The binder covers a surface of the acyl carrier protein from Actinomadura where a helix exposes leucine and valine side chains beside a histidine and a lysine. Acidic residues flank this greasy strip, most densely in and around the loop that follows the helix. All structures and binding effects described here are computed rather than measured.

The target sequence is: MDRAKELDLATQIKDVMISVLELNIGREQLDEKVSLYSPIVGLDSLSLLHILVAIEKRFDIEIDDEDVMSAELRNVGSLVHMISGVIDAKGH

The starting design, a helical minibinder of 93 residues, is: SMGGMQKTTERNLDIFEQAKKAYIATLAQPDPDPKDVAAADARVVQTFFDFRRALRAFKRAYPGEKKWVFKMLDEFDDLFTKFSKKKKAVLAA

Predicted structure:
Amino acid sequence: MDRAKELDLATQIKDVMISVLELNIGREQLDEKVSLYSPIVGLDSLSLLHILVAIEKRFDIEIDDEDVMSAELRNVGSLVHMISGVIDAKGH
Amino acid sequence: SMGGMQKTTERNLDIFEQAKKAYIATLAQPDPDPKDVAAADARVVQTFFDFRRALRAFKRAYPGEKKWVFKMLDEFDDLFTKFSKKKKAVLAA
Repeated sequence: MDRAKELDLATQIKDVMISVLELNIGREQLDEKVSLYSPIVGLDSLSLLHILVAIEKRFDIEIDDEDVMSAELRNVGSLVHMISGVIDAKGH
Repeated sequence: SMGGMQKTTERNLDIFEQAKKAYIATLAQPDPDPKDVAAADARVVQTFFDFRRALRAFKRAYPGEKKWVFKMLDEFDDLFTKFSKKKKAVLAA
């Protein structure tokens, strides 16, 4: 995936996170190193699953259990990276 | 059959809803045991993937039935939104 598409993907994923989690912040505060479990994001199992469903709908992809488990999701960057890999595997 | 796969998917969605209700009930208890919370959380995750597996099997068997698949995804999303709000209310109390 080229750099311009990666930046657009990251922007869209941050927008999904803000919308689904009802975060009271801008995209600029979701830097790639921001922990998903920090008070700013406050991700848990339910909210993670909600984001995955929203991402699957937005990008018309299927995220397998193995994709999630192998990604070892810790921060915004790791989430974007996993989604990028799933999109690339769909043959794009 | 198509109806059979639809019923399986709908059953798994109901099981997921019940798992989420049980999780919220666990959080609502006075001084909830962390092991009970973790077990209820793991059950929600398990039932989530069971539902997705059934829905994906249906999509592969009946790719032309996109409206029904989208309806299932919308119902699933609505359950997340509903229980996310209930969880926030319980933790705020």

Each mutant is made from the running best, initially the starting design, and compared with it. Replacements are always in the binder.

Arg56 to Val is expected to weaken the complex. On binder helix 2, the arginine forms salt bridges with target Glu62 and Asp64 in the acidic loop. The mutant cannot be placed reliably on the target, plausibly because a short, nonpolar valine offers those carboxylates no partner.

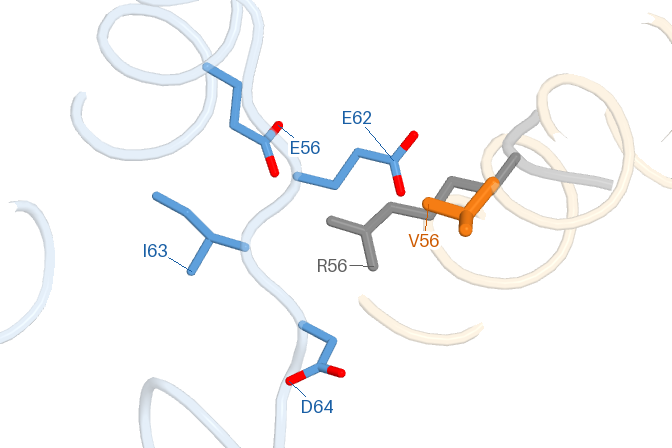
Arg56 to Val, with the old side chain in gray, the new one in orange, and target Glu56, Glu62, Ile63 and Asp64 in blue. In every panel, a dashed line is a polar contact in that particular model; the description keeps to bonds found in a majority of the models.

Phe80 to Leu, on helix 3, is predicted to be neutral for binding. Phenylalanine rests against target Leu46, Leu49 and His50, whereas leucine meets target His50 and Val53. A smaller hydrophobic group apparently suffices, but neutral mutants are not carried forward.

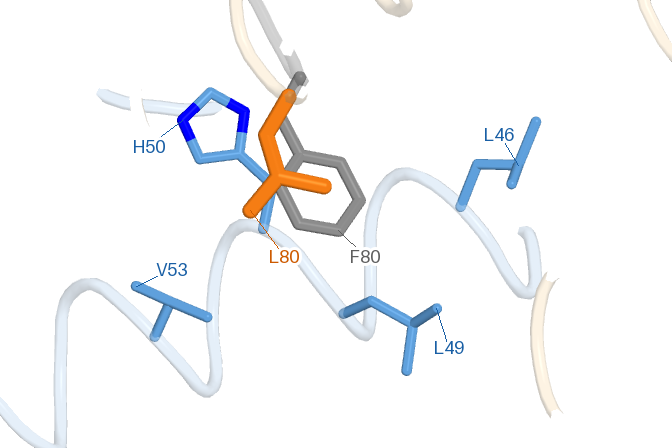
Phe80 to Leu beside target Leu46, Leu49, His50 and Val53.

With Val45 to Thr and Asp77 to Arg together, predicted affinity falls. Binder Val45, on helix 2, only grazes target Ser45 and Leu49, while Asp77, on helix 3, hydrogen-bonds to target His50. The mutant yields no dependable model of the complex, and neither replacement can be blamed alone.

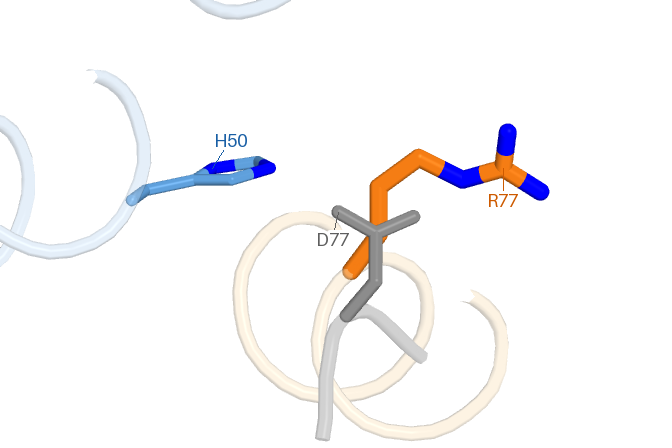
Asp77 to Arg beside target His50.

Phe49 to Met with Arg52 to Phe is modelled as an affinity-reducing change. Both sit on helix 2, where Phe49 lies against target Asp65, and Arg52 pairs with target Glu56 and hydrogen-bonds to the backbone of target Ile63. Phenylalanine can make neither polar bond, but the mutant's placement is uncertain and the cause remains open.

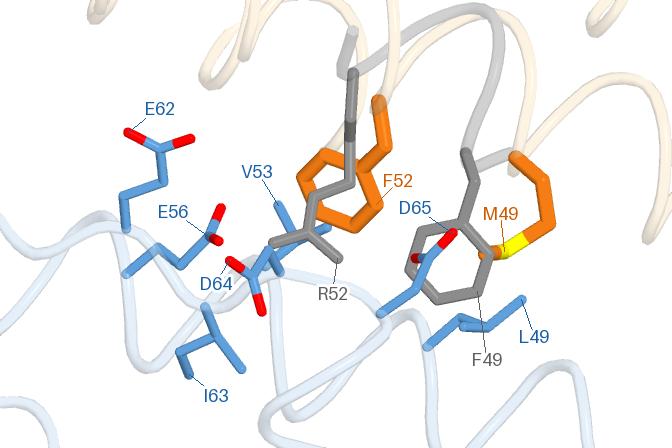
Arg52 to Phe and Phe49 to Met among target residues including Leu49, Glu56, Ile63 and Asp65.

Val45 to Thr with Asp77 to Lys gives a weaker predicted binder, again without a trustworthy placement. Like arginine, lysine reverses the charge that faces target His50, which may be unfavorable. Both mutants also carry Thr45, however, so the shared replacement is an equally possible cause.

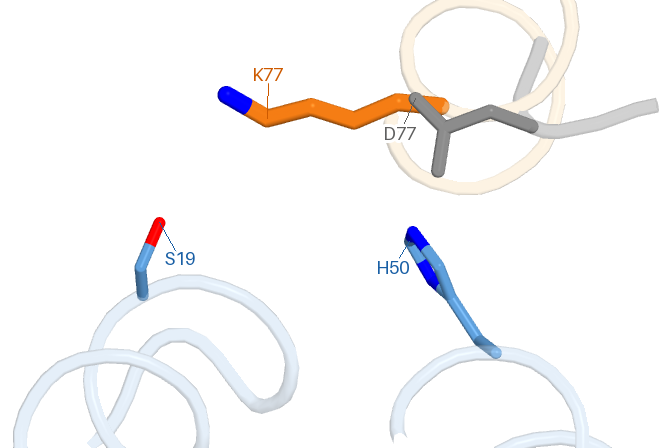
Asp77 to Lys with target Ser19 and His50.

Phe76 to Thr, on helix 3, is expected to strengthen the complex. The phenylalanine touches target Val53, whereas threonine has no persistent target contact. Elsewhere, binder Phe49 gains target Leu49, although Arg52 loses its backbone hydrogen bond and Phe80 leaves target Leu46. Removing a bulky ring may let the helices settle differently. This mutant becomes the running best.

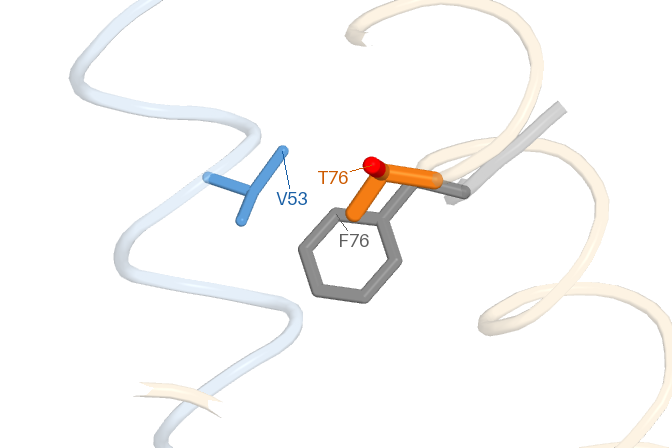
Phe76 to Thr beside target Val53.

Thr76 to Ser is computed to be neutral relative to the running best. Neither residue holds a lasting contact with the target, which suggests that small size matters more here than threonine's methyl group. Thr76 stays.

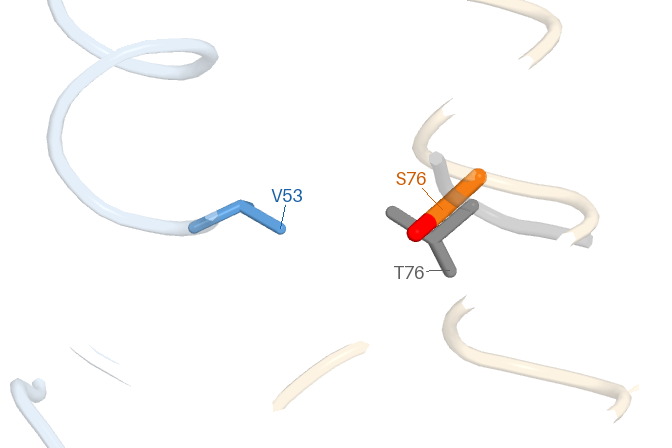
Thr76 to Ser with target Val53.

With Asp41 to His, on helix 2, predicted affinity is retained. Histidine keeps the hydrogen bond to target Ser45 and adds packing against target Leu46, with no net benefit. Negative charge therefore seems dispensable here, though Asp41 is kept.

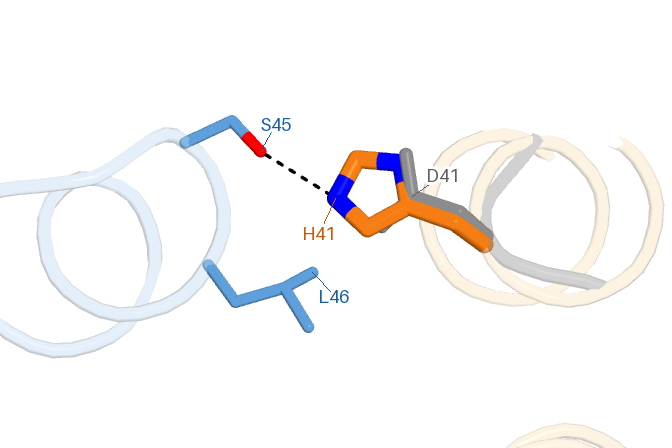
Asp41 to His beside target Ser45 and Leu46, with the old binder laid onto the new pose.

Phe80 to Leu, now alongside Thr76, is modelled as an affinity-neutral change. Both side chains cover target Leu49, His50 and Val53, and binder Phe16 gains contact with target Leu49. The patch does not appear to require an aromatic ring, and the running best is unchanged.

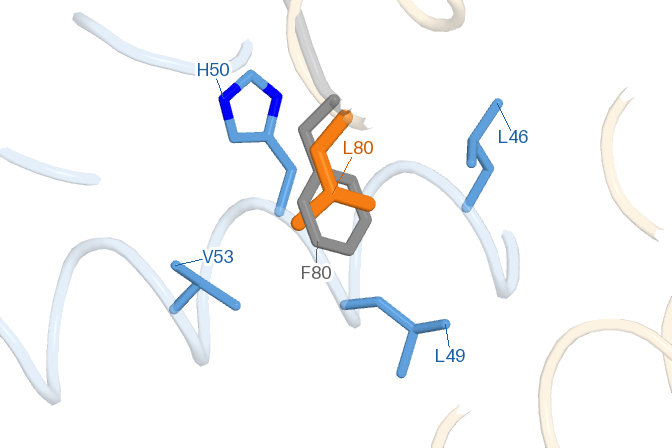
Phe80 to Leu with target Leu46, Leu49, His50 and Val53.

Asp41 to His with Phe80 to Pro gives a far weaker predicted binder, with no reliable bound arrangement. Since His41 alone is tolerated, suspicion falls on proline. It lacks the backbone amide hydrogen that a helix needs, and may distort helix 3 just where Phe80 covers the target's hydrophobic strip.

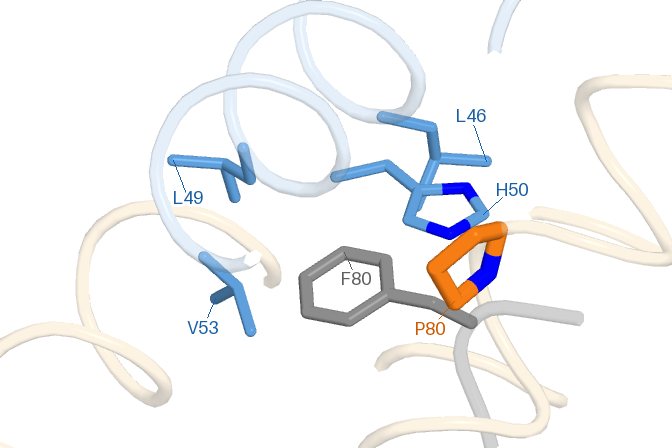
Phe80 to Pro near target Leu46, Leu49, His50 and Val53, with the mutant laid onto the earlier design's pose.

Tyr23 to Leu, on helix 1, is expected to leave the strength of the complex unchanged. Either residue leans on target Leu46, so simple nonpolar contact seems enough. Tyr23 remains.

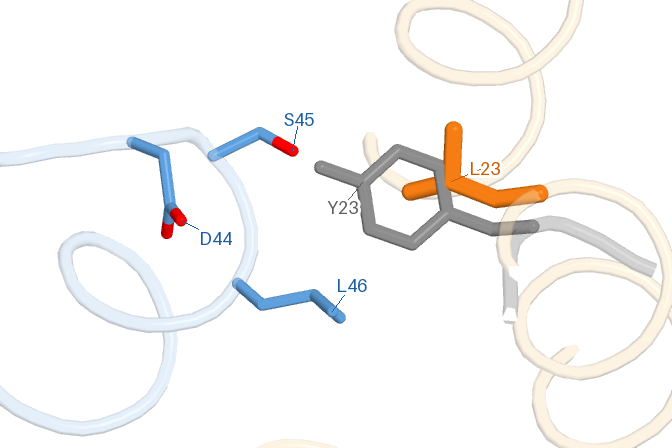
Tyr23 to Leu beside target Asp44, Ser45 and Leu46.

Asp41 to Pro with Lys88 to Glu is predicted to be detrimental to binding. Proline gives up the hydrogen bond to target Ser45 and merely brushes target Leu46. On helix 3, glutamate turns a salt bridge with target Glu22 into a meeting of like charges. Either change could account for the loss.

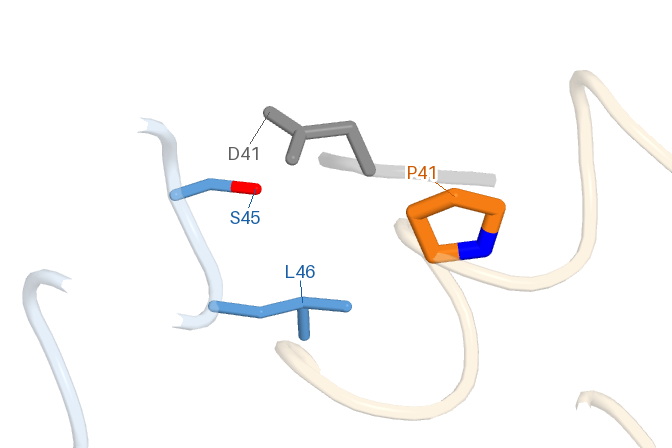
Asp41 to Pro beside target Ser45 and Leu46.

With Asp74 to Ala and Phe80 to Met, computed affinity holds level. Position 74, on helix 3, has no stable target contact before or after, and methionine takes over the packing against target Leu49, His50 and Val53. A flexible hydrophobic chain appears to serve as well as the ring. Neither replacement is kept.

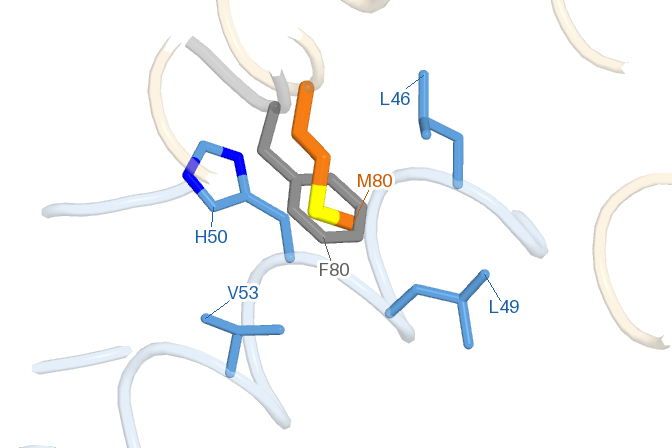
Phe80 to Met beside target Leu46, Leu49, His50 and Val53.

Lys59 to Gln, on helix 2, is modelled as an affinity-reducing change. Lysine forms a salt bridge with target Glu62, which the neutral glutamine scarcely reaches. As a single replacement, this points fairly directly to the value of positive charge beside the acidic loop.

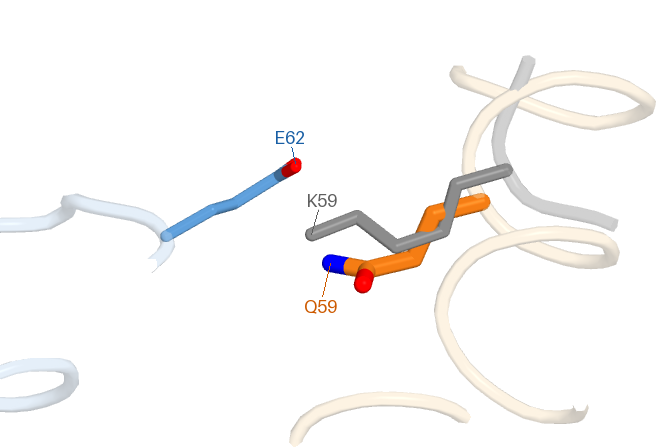
Lys59 to Gln beside target Glu62.

Phe49 to His is predicted to give an equally effective binder. Packing against target Leu49, Asp64 and Asp65 dwindles to light touches, while binder Arg52 gains bonds to target Asp65 and the Ile63 backbone, and binder Leu73 meets target Lys57. These gains may offset the loss. Phe49 stays.

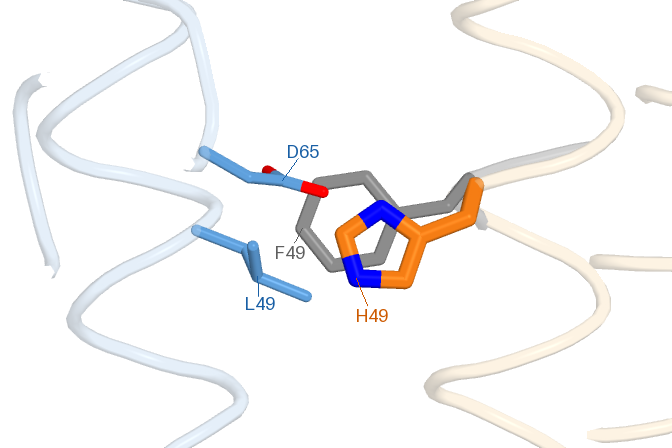
Phe49 to His beside target Leu49 and Asp65, with the old binder laid onto the new pose.

Arg56 to His with Phe80 to Leu is expected to strengthen the complex. In place of arginine's salt bridge to target Glu62, histidine hydrogen-bonds to target Glu56 and Asp64 and nestles against target Glu62 and Ile63. Leucine contacts target Leu46 and His50, and binder Lys59 gains a salt bridge to target Asp60. Because Leu80 alone is neutral, the compact, polar histidine probably supplies the gain, although the two may cooperate. Both join Thr76 in the running best.

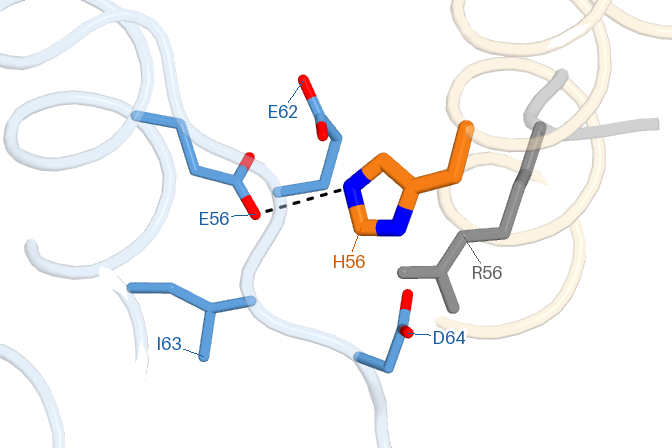
Arg56 to His among target Glu56, Glu62, Ile63 and Asp64.

Arg52 to Met is predicted to be highly beneficial for binding. The salt bridge to target Glu56 and the backbone bond to target Ile63 give way to packing against that glutamate. Binder Phe49 gains target Leu52 and Asp64, and binder His56 adds packing on target Glu56 while losing its bond to target Asp64. Methionine may let its neighbors fit more closely while avoiding the cost of stripping water from a charge. It is carried forward.

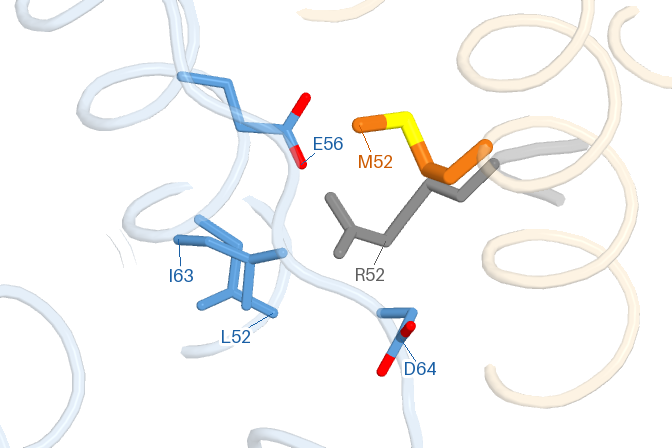
Arg52 to Met among target Leu52, Glu56, Ile63 and Asp64.

His56 to Tyr with Leu80 to Gly gives a far weaker predicted binder. Tyrosine hydrogen-bonds to the backbone of target Ile61 but abandons target Glu56 and Ile63. Glycine, which has no side chain and tends to destabilize helices, loses target Leu46 and Val53 and hardly meets target His50. The damage cannot be divided between the two sites.

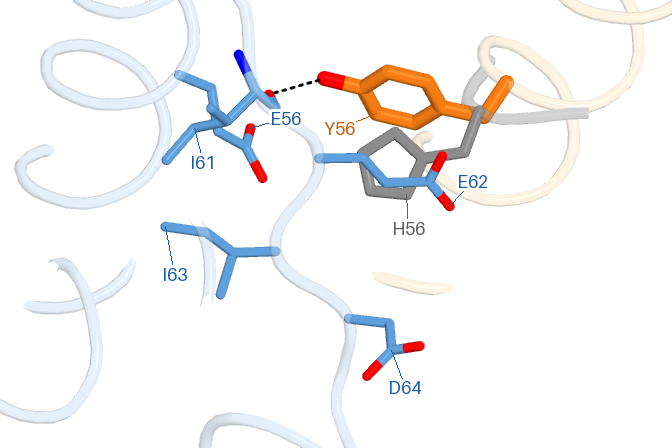
His56 to Tyr among target Glu56, Ile61, Glu62, Ile63 and Asp64.

The best design overall combines Arg52 to Met, Arg56 to His, Phe76 to Thr and Phe80 to Leu. It is predicted to bind far better than the start, with a confidently modelled interface. Its sequence is: SMGGMQKTTERNLDIFEQAKKAYIATLAQPDPDPKDVAAADARVVQTFFDFMRALHAFKRAYPGEKKWVFKMLDETDDLLTKFSKKKKAVLAA

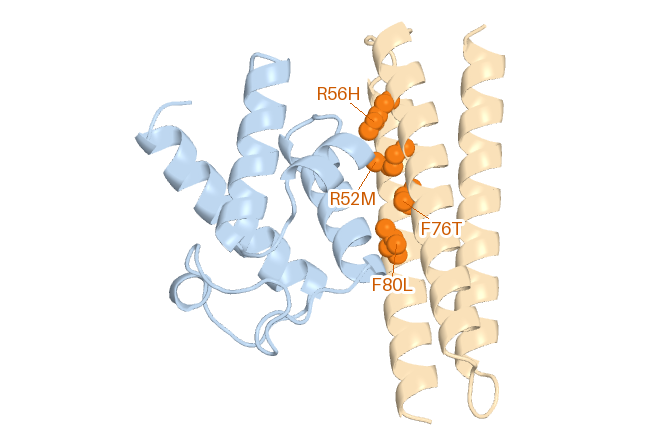
The whole final complex, with the target in pale blue, the binder in pale orange and the side chains that differ from the start as orange spheres.

Against this target, the predictions favor hydrophobic cover for the helical strip of target Leu46, Leu49, Leu52 and Val53, supplied by binder Phe16, Phe48, Phe49 and Leu80. Binder position 80 accepts leucine, phenylalanine or methionine, position 49 tolerates histidine, and position 76 does better with small threonine or serine than with phenylalanine. Toward the acidic loop, they favor methionine at binder position 52, histidine at 56 and a positive lysine at 59.

Polar pairs complete the modelled interface: binder Asp41 with target Ser45, binder Arg53 with target Asp65, binder Asp77 with target His50 and Lys57, and binder Lys87 and Lys88 with target Asp44 and Glu22, respectively. The predictions argue against valine at 56 and glutamine at 59. With less certainty, because these occur only in paired replacements, they also discourage proline at 41 or 80, glycine at 80, large aromatic rings at 52 or 56, and charge reversal at 77 or 88.